Substitutions in a minibinder against a WxL domain-containing protein

Exposed strand edges pose a double chemical problem: a partner must satisfy their backbone hydrogen bonds while fitting its side chains to the neighbouring polar and nonpolar groups. The site studied here, on a WxL domain-containing protein from Lacticaseibacillus paracasei, offered such edges. Both the structures and the effects on binding came from computation, not measurement.

Target sequence: MSIDFASSFNFGKQEITSETKTYFAAAQKYQDAAGTEKVGPNFVQVTDNRGTEAGWKLVVKQNDQLTSVSGKELTGAQIRLKNGHVVTASTAAHPDGTAEMTLVPGAEQTVMNAKTESGTGTHLLNWGKDADDAARSVELTVPGATTKYAEKYATTFTWTLTDTPDNK

Starting 67-residue minibinder: QFFDENDSLEEVAKKIDKLLELSKNKPLDETFTFKENEDEEYTFSIKKYKDGSIILKLKQKSGIIYF

In silico complex, binder last:
């Protein structure tokens, strides 16, 4: 059982503005087996090869508000994950995937839940399904009133995978 | 050591699976950090309890924007 990959969301370089604006994370870059560079959805991947059929749950936490190197908070900024859907590399029963979520700093929020007797093999949650929505499915909205400094801002995410699914 | 600071995320995931398999019924509590570049720093945590329950954590930098 493992967390195989989780995209880091990169909103790029942006102009300072007094308008409330929504930015989009770049689509995930990867290389195919031939070494050709490809672009696809941002995603998280879990593999469960325990052979127990016990199930699992994946949650994400945005640990803090986006903060600059000098300690300036991007007050009121919100990350939204949209167009979430599960992609399965096996014939096993799918986990449930969260289609849309707004990240709340400090909160653990469910990403995928594989009930008992589901989730064996490799499963992805993709944010987007094609080239167009892959580059538009991870949003950062920053209020116009928030002071922006000409600096790099970032946060950290903690992905937590447990073998205790929600079987409700 | 078992985890190498030069491991890719894929290599780390494979090593986590192997560690969980090799540990059998023994508890685990392992944490390590590796960095591929300034923006790709990862911290892994593996906890396996005596009852066989498992908690895996991956911490990473994200939400990157420049003004």
């Amino acid at each position: 059982m493992s967390i195989d990959f989780a995209s880091s969301f990169n909103f790029g370089k942006q102009e300072i503005t007094s308008e409330t604006k929504t930015y989009f994370a770049a689509a995930q870059k990867y290389q195919d087996a031939a070494g050709t560079e490809k672009v696809g959805p941002n995603f998280v991947q879990v593999t469960d090869n325990r052979g127990t059929e016990a199930g699992w749950k994946l949650v994400v936490k945005q640990n803090d508000q986006l903060t600059s190197v000098s300690g300036k908070e991007l007050t009121g900024a919100q990350i939204r994950l949209k167009n979430g859907h599960v992609v399965t590399a096996s014939t096993a029963a799918h986990p449930d995937g969260t289609a849309e979520m707004t990240l709340v700093p400090g909160a653990e929020q469910t990403v995928m839940n594989a009930k008992t007797e589901s989730g064996t093999g490799t499963h992805l949650l993709n944010w987007g399904k094609d080239a167009d929505d892959a580059a538009r499915s991870v949003e950062l909205t920053v209020p116009g009133a928030t002071t922006k400094y000409a600096e790099k801002y970032a946060t950290t995410f903690t992905w937590t995978l447990t073998d205790t699914p929600d079987n409700k | 050591q078992f985890f190498d600071e030069n491991d890719s995320l894929e290599e780390v995931a494979k090593k986590i699976d192997k560690l969980l398999e090799l540990s059998k019924n023994k508890p685990l509590d392992e944490t390590f950090t590796f960095k591929e570049n300034e923006d790709e720093e990862y911290t892994f945590s593996i906890k396996k309890y005596k009852d066989g329950s498992i908690i895996l954590k991956l911490k990473q930098k994200s939400g990157i924007i420049y003004f």

The binder's third strand, spanning the contact residues Ile54 to Phe67, lay between two target segments, and its first helix rested near the target's N-terminus. Each variant carried substitutions in the binder and was compared with the template, the best design up to that point.

(1) Gln60 to Met with Ile64 to Gln left predicted binding about the same, and the template was retained. Met60 traded side-chain hydrogen bonds to target Ala6 and Trp159 for packing, while Gln64 gained a hydrogen bond to target Lys152. Both kept their backbone pairing. The salt bridge from binder Asp39 to that lysine disappeared at no evident net cost.

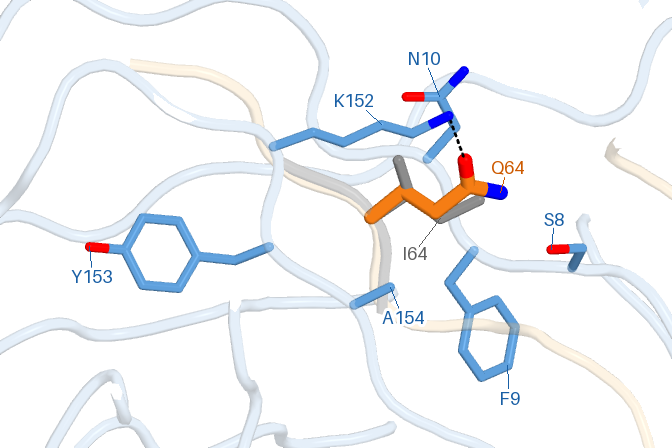
Ile64 to Gln near target Asn10 and Lys152, with the old side chain gray, the new one orange and target residues blue. Each close-up shows one of several predicted models, with close polar atoms joined by dashes; only those that persist from model to model count as bonds in the text.

(2) Ile55 to Val, Lys61 to Thr and Ile64 to Val together scored level with the template, which stayed. Val55 still touched target Thr162, and Val64 target Lys152. Thr61 removed a positive charge near that lysine but lost contact with target Ala154. All three new residues suit strands, which may explain the tolerance.

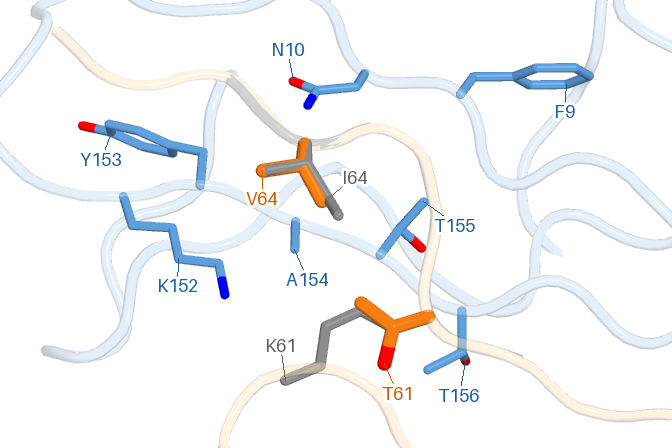
Ile64 to Val and Lys61 to Thr near target Asn10, Lys152 and Ala154.

(3) Glu38 to Lys, Leu56 to Phe and Gln60 to Glu were predicted to impair binding and were discarded. Phe56 kept the leucine's contacts with target Met1 and Leu161. Glu60 still hydrogen-bonded to target Trp159 but no longer to the Ala6 backbone, consistent with a carboxylate's inability to donate. Position 38 lost its marginal contact with target Lys152, and binder Asp39 its salt bridge.

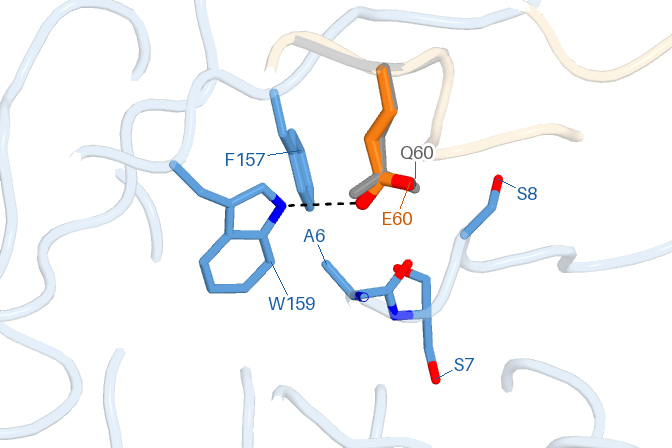
Gln60 to Glu near target Ala6, Phe157 and Trp159.

(4) Combining Asp17 to Pro, Asp39 to Glu and Ile54 to Arg gave a variant that scored far below the template. Glu39 preserved the salt bridge, but Pro17 lost the hydrogen bond to the backbone of target Met1 and may have distorted the helix. Arg54 gave up nonpolar contact with that methionine and backbone pairing with target Asp163, although its backbone still bonded to the aspartate.

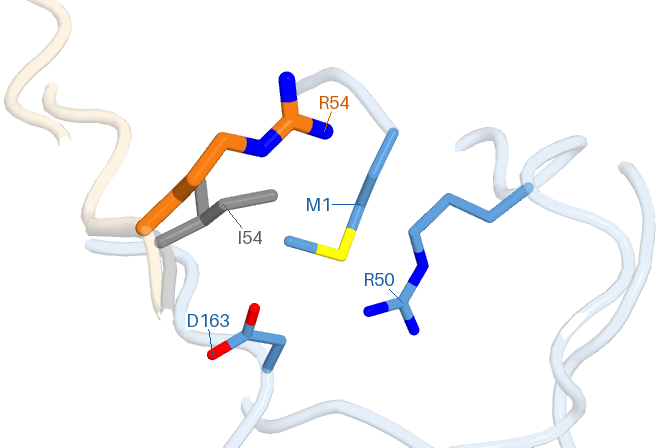
Ile54 to Arg near target Met1, Arg50 and Asp163.

(5) Lys61 to Asp with Ser62 to Thr made little difference to predicted binding and was not carried forward. Thr62 preserved the serine's hydrogen bond to the backbone of target Phe9 and added packing against target Thr155 and Thr156. Asp61 removed the like charge beside target Lys152; as in variant 2, this brought no net benefit.

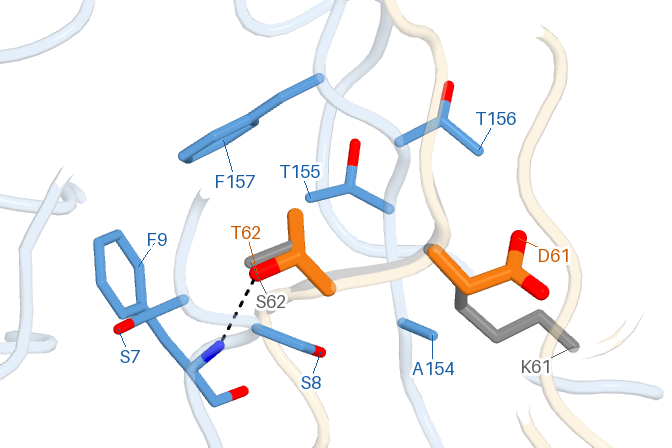
Ser62 to Thr and Lys61 to Asp near target Phe9, Thr155 and Phe157.

(6) Leu20 to Phe, Gly52 to Lys and Leu56 to Phe were predicted to impair binding severely. Phe56 moved from target Met1 and Leu161 toward Ile3, while Lys52, like the glycine, only grazed target Asp163. Binder Phe20 and Asp17 lost touch with target Met1, suggesting that the added bulk disturbed this end of the interface. A new hydrogen bond from binder Lys57 to target Thr160 did not compensate.

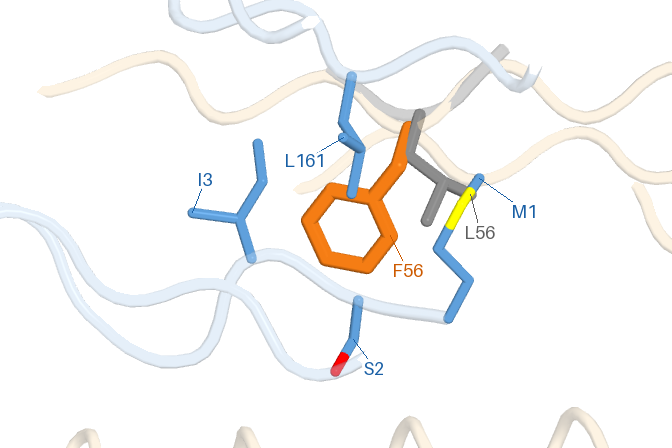
Leu56 to Phe near target Met1, Ile3 and Leu161.

(7) Leu9 to Gln, Ser62 to Ile and Phe67 to Asn were predicted to improve binding, and this variant became the template. Gln9 stayed against target Phe5 and added a hydrogen bond to the backbone of target Ala6. Ile62 exchanged the serine's side-chain hydrogen bond for broader packing on target Ser8, Phe9, Phe11 and Phe157.

The end of the strand also shifted register by one residue. Binder Ile64 took over Ile65's place against target Phe11, Tyr23 and Leu140, while Tyr66 filled the pocket that Phe67 had occupied, lined by target Ile16, Tyr23, Leu74 and Tyr153. Asn67 paired with the backbone of target Gln14. Binder Lys61 and Gly63 lost backbone hydrogen bonds, and Asp39 its salt bridge. No single substitution could be credited.

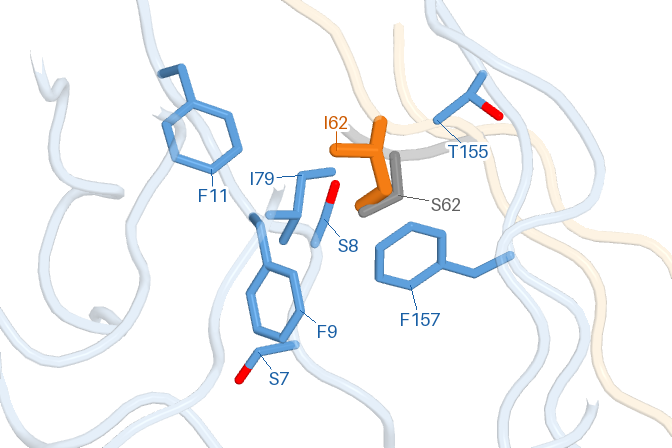
Ser62 to Ile near target Phe9, Phe11 and Phe157.

(8) Ala13 to Gln, Asp17 to Gln and Asn67 to Lys scored far below the new template. Lys67 kept its backbone pairing and touched target Glu15. The helix, however, lost its contacts from position 13 to target Asp4, position 17 to Met1 and position 9 to Ala6, so poorer seating of the helix was a plausible cause.

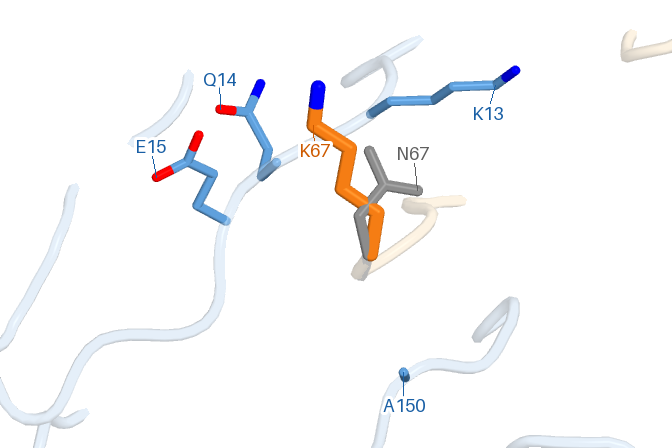
Asn67 to Lys near target Lys13, Gln14 and Glu15.

(9) For Gln9 to Glu with Ala13 to Val, a large impairment of binding was predicted. Both residues still packed on their target partners, Phe5 and Asp4 respectively, but Glu9 lost the hydrogen bond to the target Ala6 backbone. Its negative charge may also have been unwelcome near the aspartate. Binder Asp39 regained its salt bridge without rescuing the variant.

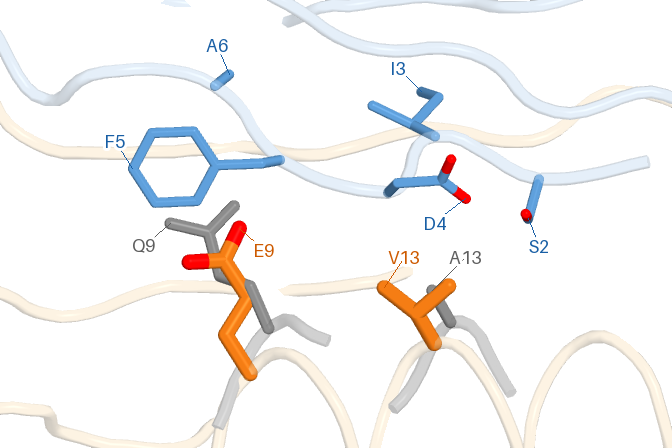
Gln9 to Glu and Ala13 to Val near target Asp4, Phe5 and Ala6.

(10) Gly52 to Phe with Ile54 to Glu scored far below the template. Phe52 made no stable target contact, and Glu54 lost its hydrogen bonds to target Asp163, possibly through charge repulsion. The binder shifted, detaching its helix from target Met1, Asp4 and Ala6. As in variant 6, replacing the glycine may have removed a conformation that the strand needed.

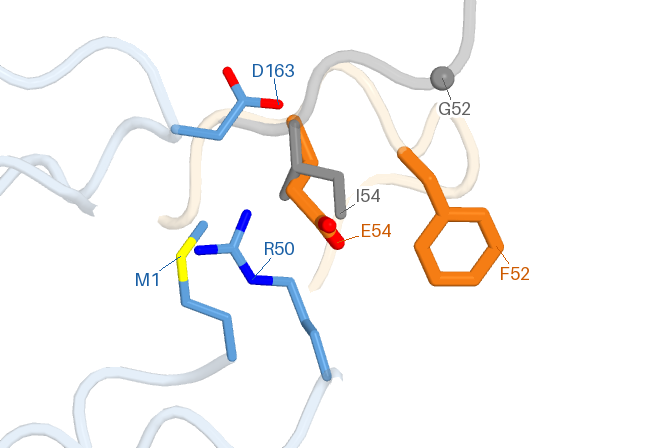
Ile54 to Glu and Gly52 to Phe near target Met1, Arg50 and Asp163.

(11) Leu56 to Phe, Ile64 to Trp and Tyr66 to Lys were predicted to impair binding greatly. The complex could not be modelled reliably, so the new contacts were unknown. The template's geometry suggested that Trp64 could crowd the space beside target Phe11 and Leu140, and that Lys66 would bring charge into a largely nonpolar pocket.

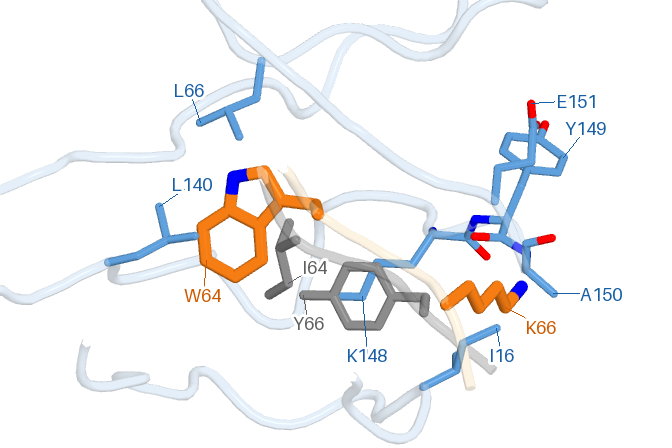
Ile64 to Trp and Tyr66 to Lys, laid onto the template's pose, near target Ile16, Leu140 and Lys148.

(12) With Gln9 to Thr and Ile64 to Lys, the variant scored far below the template. The shorter Thr9 only brushed target Phe5 and lost the bond to Ala6. Lys64 kept its backbone pairing but placed a charge against target Phe11, Tyr23 and Leu140, probably a costly burial. Position 64 had accepted a polar glutamine in variant 1, but had then faced target Lys152.

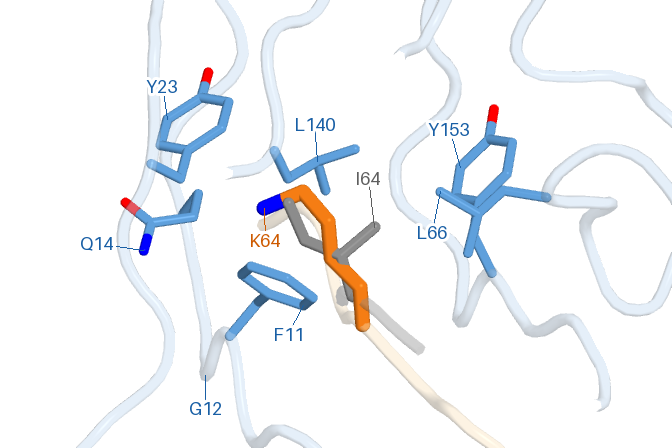
Ile64 to Lys near target Phe11, Tyr23 and Leu140.

(13) Ala13 to Pro with Asn67 to Ser was predicted to impair binding sharply. Ser67 preserved backbone pairing with target Gln14. Pro13 left target Asp4 for Phe5, Tyr30 and Phe43, while binder Gln9 and Asp17 lost their hydrogen bonds. Proline, which lacks a backbone NH, may have bent or displaced the helix.

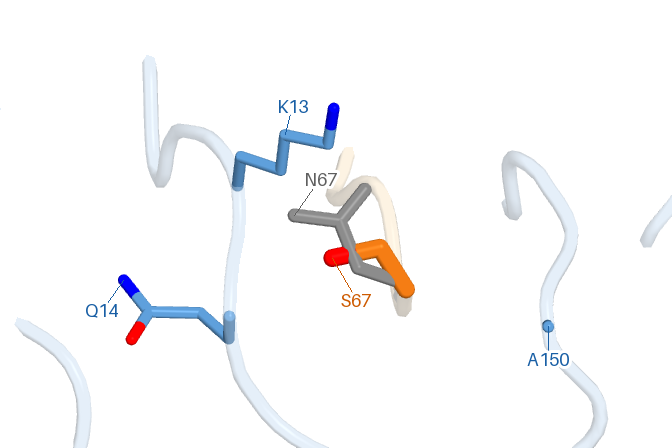
Asn67 to Ser near target Lys13, Gln14 and Ala150.

(14) Asp17 to Pro, Leu58 to Met and Gln60 to Leu scored far below the template. No dependable placement of the binder emerged, leaving the cause uncertain. Leu60 could not reproduce the glutamine's side-chain bonds to target Ala6 and Trp159, although methionine had been tolerated there in variant 1. The helical proline, shared with variant 4, was another candidate.

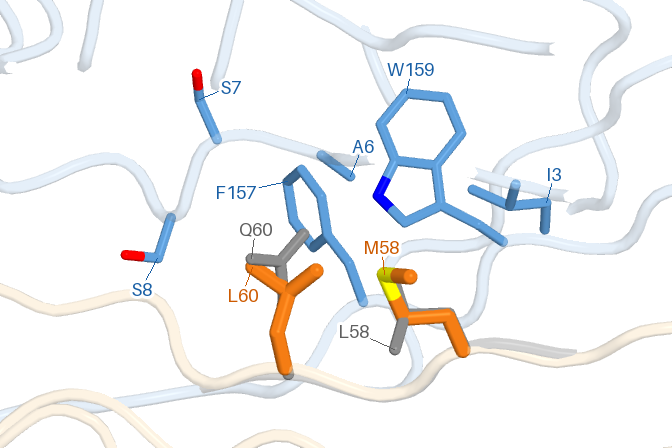
Gln60 to Leu and Leu58 to Met near target Ile3, Ala6 and Trp159.

(15) A steep loss of binding was predicted for Gly52 to Ile, Lys61 to Gln and Tyr66 to Trp. The modelled arrangement was again too uncertain to show contacts. Lys61 had hardly engaged the target, so the more likely liabilities were loss of the glycine and an oversized ring in the pocket beside target Tyr23 and Tyr153.

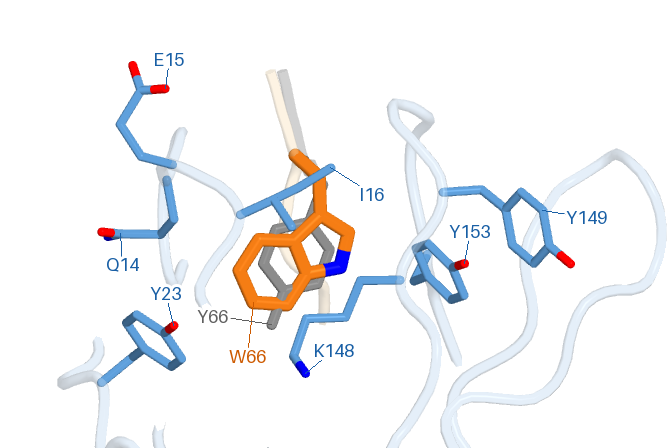
Tyr66 to Trp near target Ile16, Tyr23 and Tyr153.

(16) Ile16 to Val with Tyr66 to Leu scored above the template and replaced it. Binder Val16 packed against target Ser2, whereas the isoleucine had only grazed target Met1. Binder Leu66 gave up the hydrogen bond to target Tyr23 and some packing, but stayed against target Gln14, Ile16, Lys148 and Tyr153. Binder Asn67 gained backbone pairing with target Ile16, suggesting that the smaller side chain let the strand end settle, although neither substitution was tested alone.

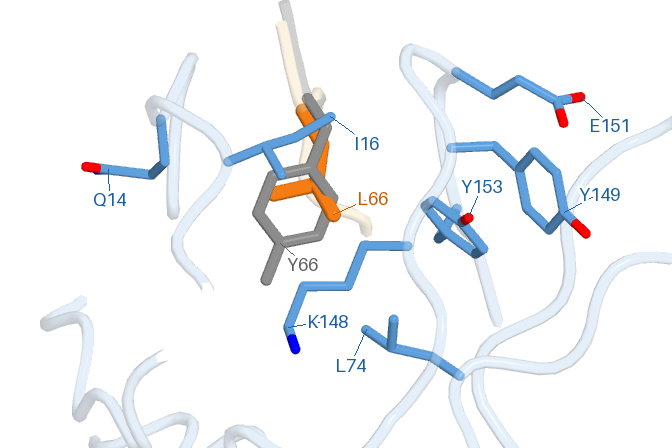
Tyr66 to Leu near target Ile16, Lys148 and Tyr153.

Variant 16 was the best design overall. It scored far above the starting design and had a confidently predicted interface, carrying Leu9 to Gln, Ile16 to Val, Ser62 to Ile, Tyr66 to Leu and Phe67 to Asn.

Final sequence: QFFDENDSQEEVAKKVDKLLELSKNKPLDETFTFKENEDEEYTFSIKKYKDGSIILKLKQKIGIILN

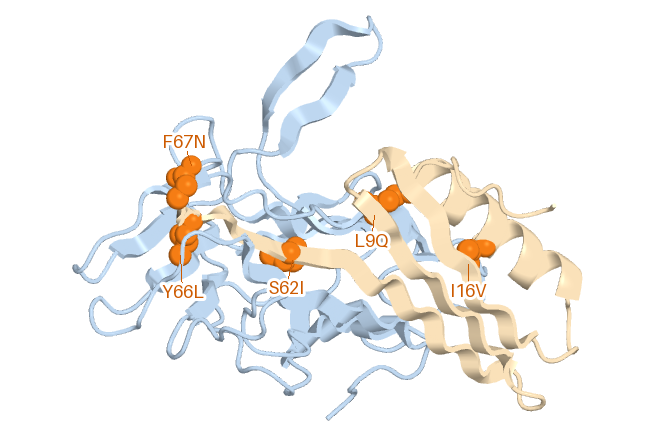
The final complex, with the target pale blue, the binder pale orange and side chains that differ from the start as orange spheres.

The predictions favored a long binder strand whose even positions from 54 to 66 paired with the target backbone from Asp163 to Glu151, and whose end also paired with target Gly12, Gln14 and Ile16. Aliphatic side chains suited binder positions 54, 56, 58, 62, 64 and 66, with Ile62 and Ile64 against the target's aromatic residues and a compact leucine at 66. Binder Gln60 supplied hydrogen bonds to target Ala6 and Trp159, though a variant with methionine scored similarly. In the helix, the favored set was a hydrogen-bond-donating Gln9, a small Ala13, Val16 and an Asp17 bonded to the backbone of target Met1.

Because substitutions came in groups, the features to avoid were inferred: proline in the helix, replacements for Gly52, phenylalanine at 56, tryptophan at 64 or 66, and charge at 9, 54, 60, 64 or 66. The salt bridge to target Lys152 appeared dispensable.